# Notebook: an antibody Fv against a TraR/DksA family regulator

The target was a TraR/DksA family transcriptional regulator from Porticoccaceae bacterium; the sequence may be one domain of it. Members of this family, such as DksA, are known for acting on RNA polymerase directly.

Target sequence: MMITQNNSKHFKEILLAMKCQILELNKTSEESKKPVLLDQSSIGRVSRVDAIQQQQMAEASSRRRLIKIKNIEIALNKIKLNEFGICIECGDDIALGRLEIDPTYTKCVNCA

The site joined a helix, contributing K12, N77, K80 and L81, to loops running from N82 and E83 through I86, C87, I88, E89, C90 and G91. It therefore offered lysines on one side, the acids E83 and E89 on the other, and greasy patches between.

The binder was an antibody Fv. H: marks its heavy chain and L: its light chain; unprefixed residues are the target's. Numbering is sequential along each chain, not an antibody scheme.

Starting design, VH then VL: VH: EVQLVESGGGLVKPGGSLRLSCAASGYTFISAHIHWVRQAPGKGLEWIGYINPNIGRTHYNEKFKTRFTISVDKAKNSAYLQMNSLRAEDTAVYYCTRFKEDNLIFDYWGQGTLVTVSS VL: DIQMTQSPSSLSASVGDRVTITCRASEDLDKDLAWYQQKPGKVPKLLIYDASILQTGVPSRFSGTGSGTDYTLTISSLQPEDVATYFCQQTDEVPATFGQGTKLEIK

Predicted starting complex, target first:
Amino acid sequence: MMITQNNSKHFKEILLAMKCQILELNKTSEESKKPVLLDQSSIGRVSRVDAIQQQQMAEASSRRRLIKIKNIEIALNKIKLNEFGICIECGDDIALGRLEIDPTYTKCVNCA
Amino acid sequence: EVQLVESGGGLVKPGGSLRLSCAASGYTFISAHIHWVRQAPGKGLEWIGYINPNIGRTHYNEKFKTRFTISVDKAKNSAYLQMNSLRAEDTAVYYCTRFKEDNLIFDYWGQGTLVTVSS
Amino acid sequence: DIQMTQSPSSLSASVGDRVTITCRASEDLDKDLAWYQQKPGKVPKLLIYDASILQTGVPSRFSGTGSGTDYTLTISSLQPEDVATYFCQQTDEVPATFGQGTKLEIK
């Protein structure tokens, strides 16, 4: 299957929407990443451990979102360069169905 | 440090052919595009085309694509511009430049090689 | 193709002056714009990319602003070594296109 001008516009719109959604999640997650440090006299030891674990999960989620944003920006740049949907290993087209699942994929099924 | 060195320029008659070379060093050759850009005397810069040396994909300015061909030799870390059916208006300094697709920038330029097309 | 128009085509200014050079695109670039400096007899050198990000090693007197179709390069206090031709380049699509250049001289 080949990438056309219509297909490139379609995937550009998807990628921009994905980026927008992640940026909104980043704003929301900034509140949950803030340290929840309370003095020992106001909470129990178990509650403090739970707060530290929630912060660590939020930070890990934030790192995954940053990687996703980078991958989205790379895909958008490939559209600008007329290289979107081309396998980085073999140079063959990536199937449109595979790109519909995740337009940030860089390898065809055979090279993945 | 990154270096790009063009060679192969010179005097050629109209209708002739010339092959320019761009030797790259100081970075992983397949990690970036090589673009060719020219500058006619007293004129601005004109983009010719690029090659992605990792996969061999090329893209050309429509003005040149019937006469100019870009290729690479990965073993020599070199890119080439084959120019055919040359005309007087092709007289220019020809640059190869490294293009980083992360920022969409031309971050390193060769010194250029002069091509003169004249009877 | 995206067409780039620079103004002025040339200008002359004194050391210490604030200098501005503008670049207009035929289409919205979404800040995909770079500025280059080419000193006489030298190769082009990247100054600014993404409209406003200063390349490593470029003096802080250089800055870029703009969005949409209109972009500006500013030299806050002109120095003698800034004598050059300056040009913009859109990075929003291939083929890459350049402004025609602005020649800057010292009075």

In the starting model, CDR-H2 covered the loops, CDR-H3 lay along the helix, and the light chain met K80 and L81. Structures and rankings alike were computed, not measured, so whether any design really binds is unknown. Each design was built from the current lead, the best so far, which at first was the starting design.

## H:N52->P

This CDR-H2 change, asparagine to proline, ranked lower than the current lead, which stayed in place. H:N52 had hydrogen-bonded to E83 and rested against it; H:P52 made only marginal contact, and H:H33 lost its own hydrogen bond to E83. Proline's side chain cannot form hydrogen bonds, which probably contributed.

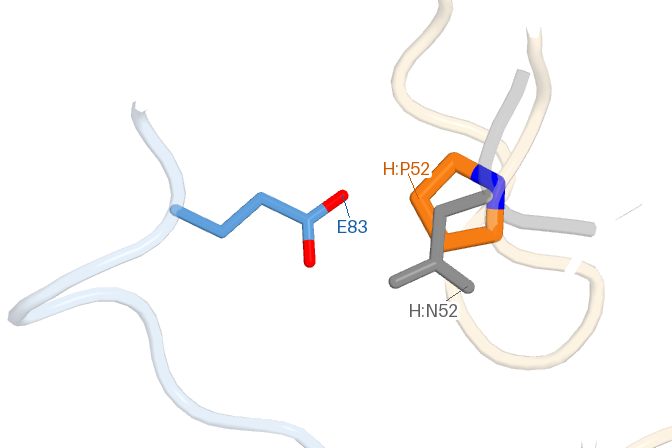
Close-up of H:N52->P, with the old side chain gray, the new one orange and target residue E83 blue. In every panel, a dashed line is a polar contact in that particular model; only those that persist from model to model count as bonds in the text.

## H:I55->F / L:V94->A

One change was in CDR-H2, the other in CDR-L3. Together they were expected to reduce affinity, and the lead was kept. H:I55 had sat against I88 and G91; H:F55 met C90 and G91 instead. L:V94 had paired backbone to backbone with K80 and covered L81, but L:A94 kept only slight contact with K80. H:Y50 also lost its contacts with E83. Alanine's smaller side chain may have left L81 less covered, though the two changes were not separated.

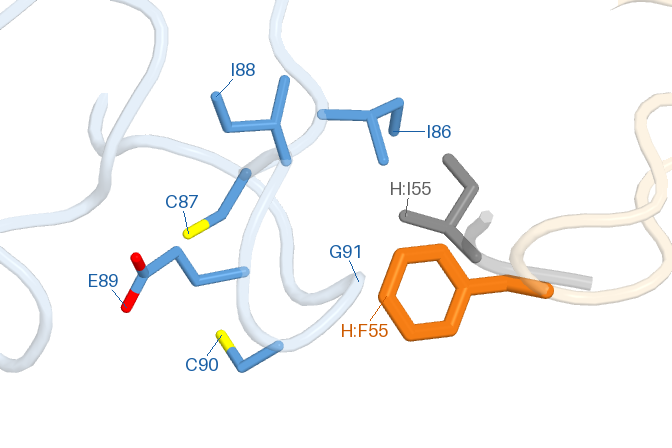
Close-up of H:I55->F, with target residues I86, C87, I88, E89, C90 and G91.

## H:F99->H / L:E93->P

The pair, in CDR-H3 and CDR-L3, ranked far lower, and the lead was unchanged. H:F99 had lain against L81, while L:E93 had only brushed K80. The new model gave no dependable placement on the target, so the replacement contacts could not be read, nor the blame divided.

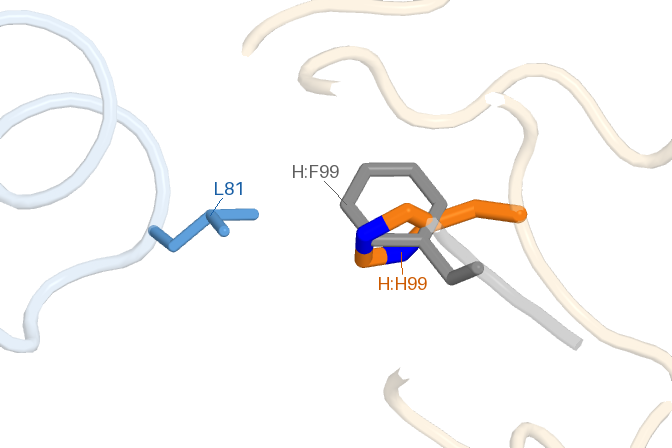
Close-up of H:F99->H, with target residue L81.

## H:N54->F / H:R57->P / H:F99->Y

With two changes in CDR-H2 and one in CDR-H3, this design was expected to hurt badly, and it was dropped. In the lead, the H:N54 side chain hydrogen-bonded to the backbone of I88. H:R57 did the same to the backbone of N82 while lying along E83 and I86, and H:F99 touched L81. No trustworthy bound arrangement emerged. Proline cannot replace arginine's charge or hydrogen bonding, a possible factor among three untested suspects.

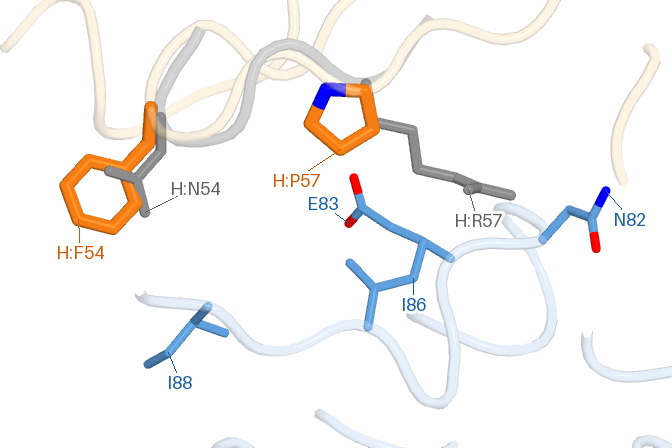
Close-up of H:N54->F and H:R57->P, with target residues N82, E83, I86 and I88.

## H:H33->N / H:N54->V / H:I55->V

The current lead survived this set, one change in CDR-H1 and two in CDR-H2, which ranked far lower. It altered the hydrogen bond from H:H33 to E83, the one from H:N54 to the backbone of I88, and the contact of H:I55 with I88 and G91. The predicted complex was too uncertain to show what replaced them, and the individual effects remained unknown.

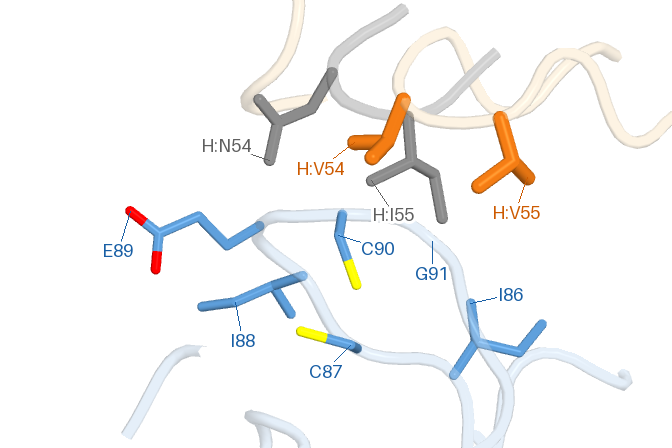
Close-up of H:N54->V and H:I55->V, with target residues I86, C87, I88, E89, C90 and G91.

## H:N52->D / H:L104->H / L:V94->Q

These changes, in CDR-H2, CDR-H3 and CDR-L3, were expected to reduce affinity strongly, so nothing was carried forward. H:N52 had served E83, H:L104 had covered N77, K80 and L81, and L:V94 had met K80 and L81. The model no longer placed the binder reliably. Histidine and glutamine are more polar than the residues they replaced, perhaps a poor match for L81, but the combination hid each share.

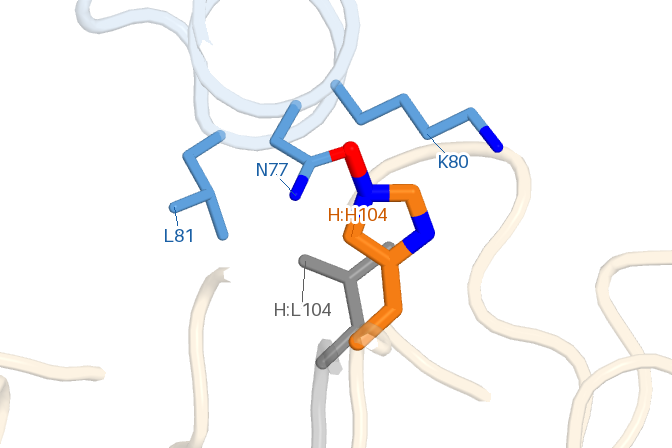
Close-up of H:L104->H, with target residues N77, K80 and L81.

## H:I55->V / H:L104->F

This CDR-H2 and CDR-H3 pair ranked lower, leaving the lead as it was. H:V55 kept G91 but lost I88, whereas H:F104 still covered N77, K80 and L81. H:Y50 gave up its hydrogen bond to E83 and moved onto L81. Valine is smaller than isoleucine, which may explain the lost reach to I88; which change cost more was not tested.

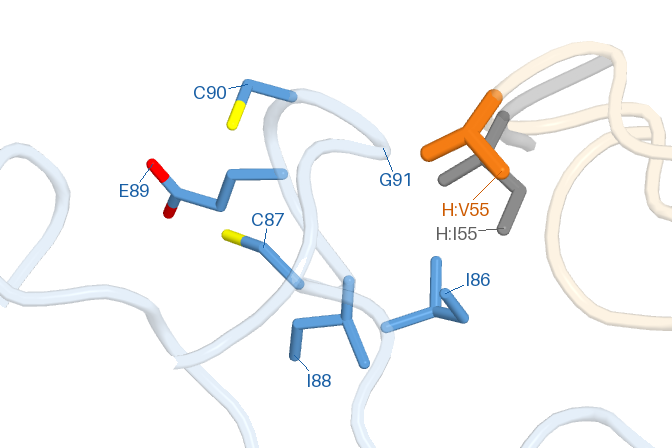
Close-up of H:I55->V, with target residues I86, C87, I88, E89, C90 and G91.

## H:N54->S

Serine at this CDR-H2 position was expected to leave affinity about the same, and the lead was retained. The asparagine's hydrogen bond to the backbone of I88 gave way to a glancing contact. Serine is shorter, which could account for the lost bond; that bond apparently mattered little to the ranking.

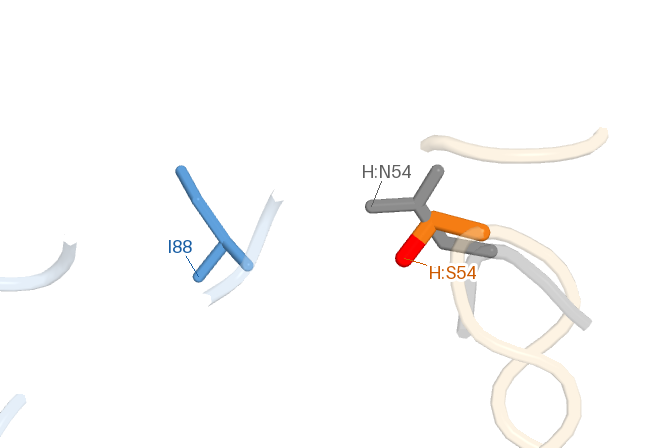
Close-up of H:N54->S, with target residue I88.

## H:L104->T / L:V94->Q

Changing CDR-H3 and CDR-L3 together ranked far lower, and the lead held. H:L104 had covered N77, K80 and L81; L:V94 had covered L81 and paired with the backbone of K80. No reliable pose showed what the new residues did. Both are more polar than their predecessors, a plausible mismatch with L81, though neither was tried alone.

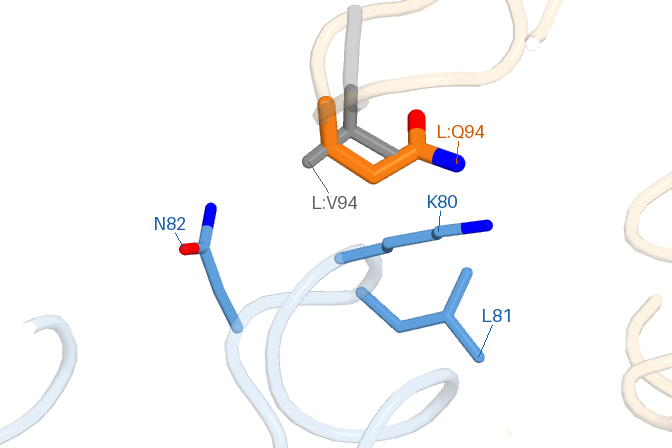
Close-up of L:V94->Q, with target residues K80, L81 and N82.

## H:R57->G / L:E93->W / L:V94->A

This design, with one CDR-H2 and two CDR-L3 changes, ranked lower and was set aside. H:G57 lost the arginine's contacts with N82, E83 and I86, and L:A94 lost those with K80 and L81. L:W93, like the glutamate before it, only grazed K80. H:Y50 also let go of E83. A new salt bridge from L:D92 to K80 did not make up the difference. Glycine has no side chain with which to replace arginine's contacts, a likely but unisolated cost.

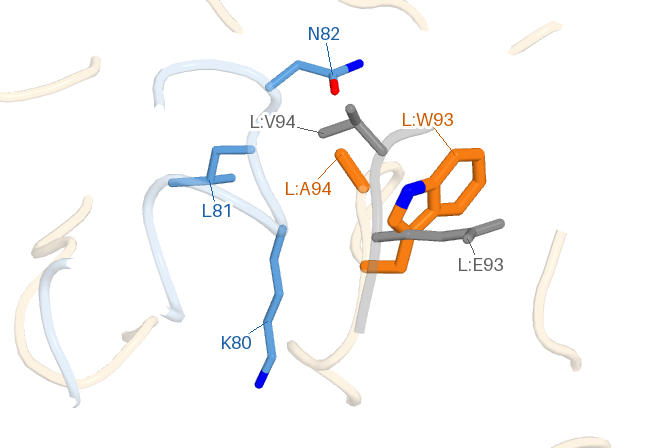
Close-up of L:E93->W and L:V94->A, with target residues K80, L81 and N82.

## H:N52->D

Aspartate at this CDR-H2 position ranked about level with the lead, which was kept. The hydrogen bond to E83 disappeared, and two negative charges now sat near each other. That would ordinarily be unfavorable, yet the ranking barely registered it, and the contacts do not say why.

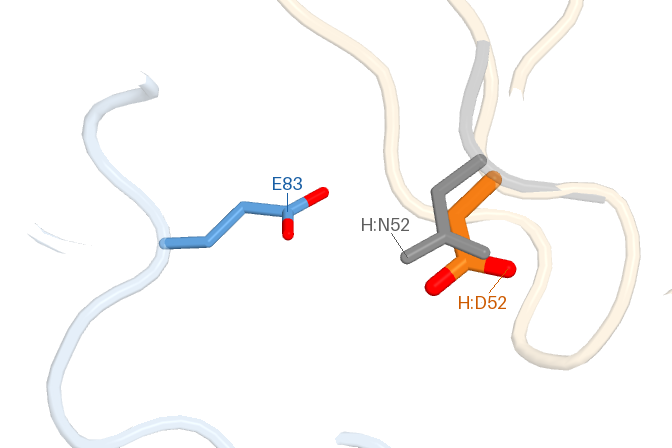
Close-up of H:N52->D, with target residue E83.

## L:D92->F

Phenylalanine in CDR-L3 was expected to hurt, and the lead stood. L:D92 had only skimmed K80; L:F92 touched K12 and K80 just as lightly. The bulky ring may have fitted poorly, but these slight contacts do not establish a cause.

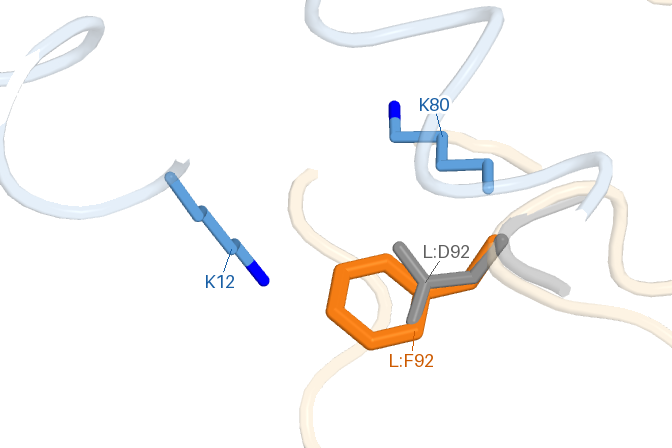
Close-up of L:D92->F, with target residues K12 and K80.

## H:H59->S

No real shift in affinity was expected from this CDR-H2 change, and the lead remained. Histidine had rested against N82, while the smaller serine made no lasting contact. That contact seemed dispensable in this setting.

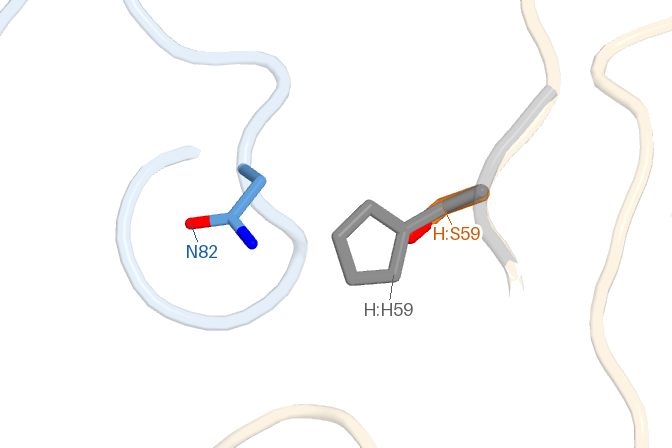
Close-up of H:H59->S, with target residue N82.

## L:D30->E / L:D92->L

This pair, in CDR-L1 and CDR-L3, ranked higher and became the current lead, so both changes were carried forward. L:D30 had made no stable contact; L:E30 formed a salt bridge with K12. L:L92 touched K12 and K80 lightly, and the backbone of L:T91 gained a hydrogen bond to K80. In exchange, H:Y50 left E83 for L81, and H:E101 lost its salt bridge with K78. Glutamate's longer acidic side chain probably helped it reach the lysine, but the pair shared the gain.

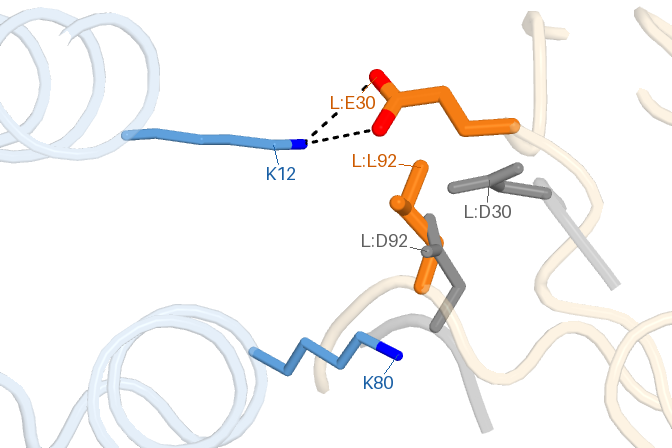
Close-up of L:D30->E and L:D92->L, with target residues K12 and K80.

## H:N103->S

Serine at this CDR-H3 position ranked far lower, and the new lead was kept. H:N103 had made only light contact with N77 and K80, and H:S103 made none that lasted. Elsewhere, H:Y50 came off L81, H:R57 off E83, and L:T91 lost its hydrogen bond to K80. The residue's own contacts do not explain so large a drop; a wider disturbance of the interface may.

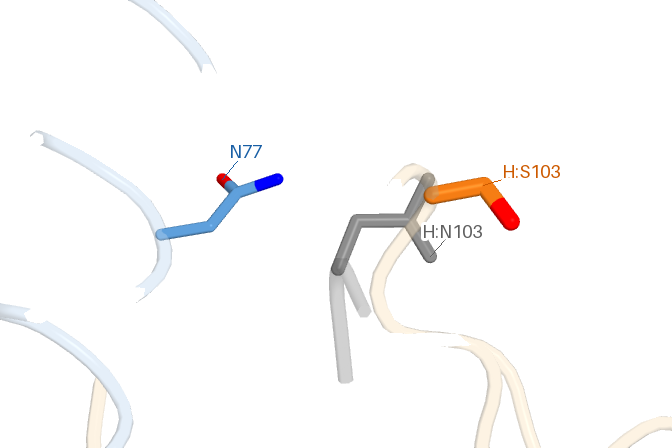
Close-up of H:N103->S, with target residue N77.

## H:D102->N

Asparagine here in CDR-H3 was expected to enhance affinity. The design became the current lead, keeping L:E30 and L:L92. The backbone of H:D102 had hydrogen-bonded to N77; H:N102 only brushed N77 and L81, while neighboring H:N103 settled against N77. The change removed a negative charge, but the contacts do not clearly explain the gain.

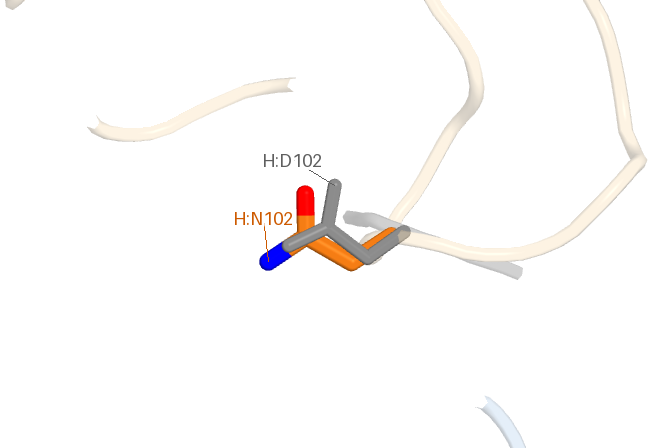
Close-up of H:D102->N; no target residue is close enough to be drawn.

## H:E101->D

Shortening this CDR-H3 acid ranked about the same, so the lead did not change. The backbone hydrogen bond to N77 was present before and after. The preserved charge and backbone contact fit the flat result.

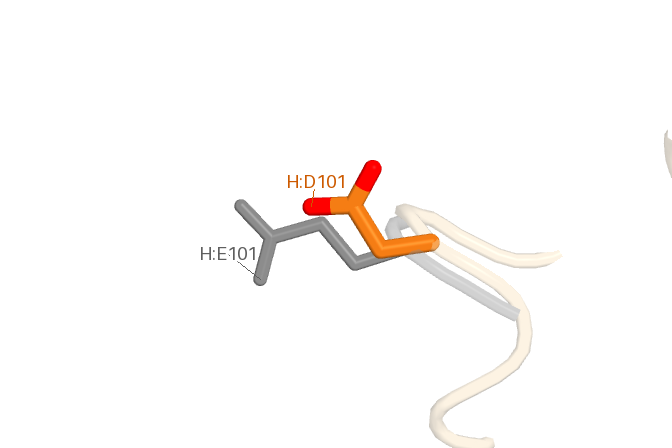
Close-up of H:E101->D; no target residue is close enough to be drawn.

## H:N54->K / H:F99->D / H:E101->D

One CDR-H2 and two CDR-H3 changes together ranked higher, and all three were carried into the lead. H:K54 replaced a hydrogen bond to the backbone of I88 with a salt bridge to E89. H:D99 touched L81 as lightly as H:F99 had, and H:D101 kept only slight contact with N77. Some packing against E83 and I88 was lost. Opposite charges at H:K54 and E89 offer a sensible reason for the gain. H:E101->D had been neutral alone, but H:F99->D was not isolated.

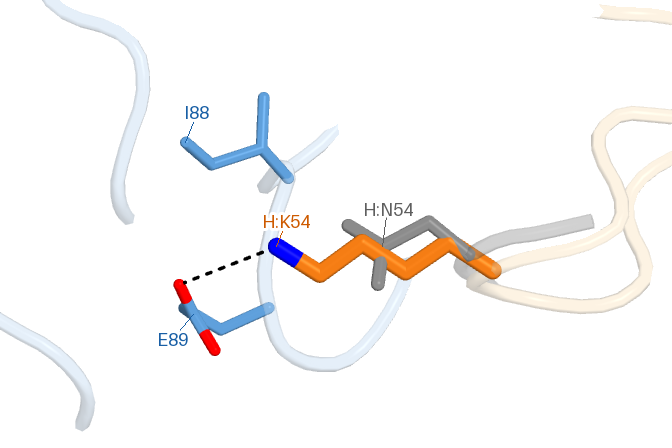
Close-up of H:N54->K, with target residues I88 and E89.

## The overall best

The best design was this last lead, predicted to rank far above the start. It carried L:D30->E / L:D92->L / H:D102->N / H:N54->K / H:F99->D / H:E101->D.

Final design, VH then VL: VH: EVQLVESGGGLVKPGGSLRLSCAASGYTFISAHIHWVRQAPGKGLEWIGYINPKIGRTHYNEKFKTRFTISVDKAKNSAYLQMNSLRAEDTAVYYCTRDKDNNLIFDYWGQGTLVTVSS VL: DIQMTQSPSSLSASVGDRVTITCRASEDLEKDLAWYQQKPGKVPKLLIYDASILQTGVPSRFSGTGSGTDYTLTISSLQPEDVATYFCQQTLEVPATFGQGTKLEIK

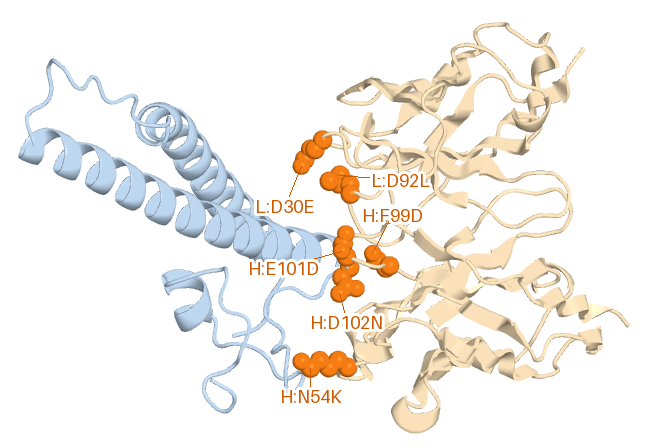
The whole final complex, target pale blue and binder pale orange, with side chains that differ from the start as orange spheres.

## What this target wants from a binder

The predictions favored matching charge at both ends of the site. Toward K12 and K80, acids suited CDR-L1: L:E30 and L:D32 made salt bridges in the final model. Toward E83 and E89, they favored polar or basic CDR-H2 side chains. H:K54 paired with E89, and H:N52 hydrogen-bonded to E83. Aspartate at 52 and serine at 54 were tolerated, but proline at 52 was not favored. H:R57, reaching N82 and I86, looked worth keeping, since glycine and proline appeared there only in losing combinations.

Between the charges, L81 called for hydrophobic cover from H:Y50, H:L104 and L:V94. Polar replacements at H:104 and L:94 appeared only in heavily losing sets, so avoiding them is prudent rather than proven. H:I55 also seemed best left alone: valine and phenylalanine both lost, though always in company.

In CDR-H3, the predictions favored keeping H:N103 and preferred asparagine to aspartate at 102. Position 101 accepted either acid, and 99 accepted aspartate within a winning set. H:H59 tolerated serine. At L:92, leucine belonged to a winning pair while phenylalanine alone lost, a caution against assuming that any hydrophobic residue will do.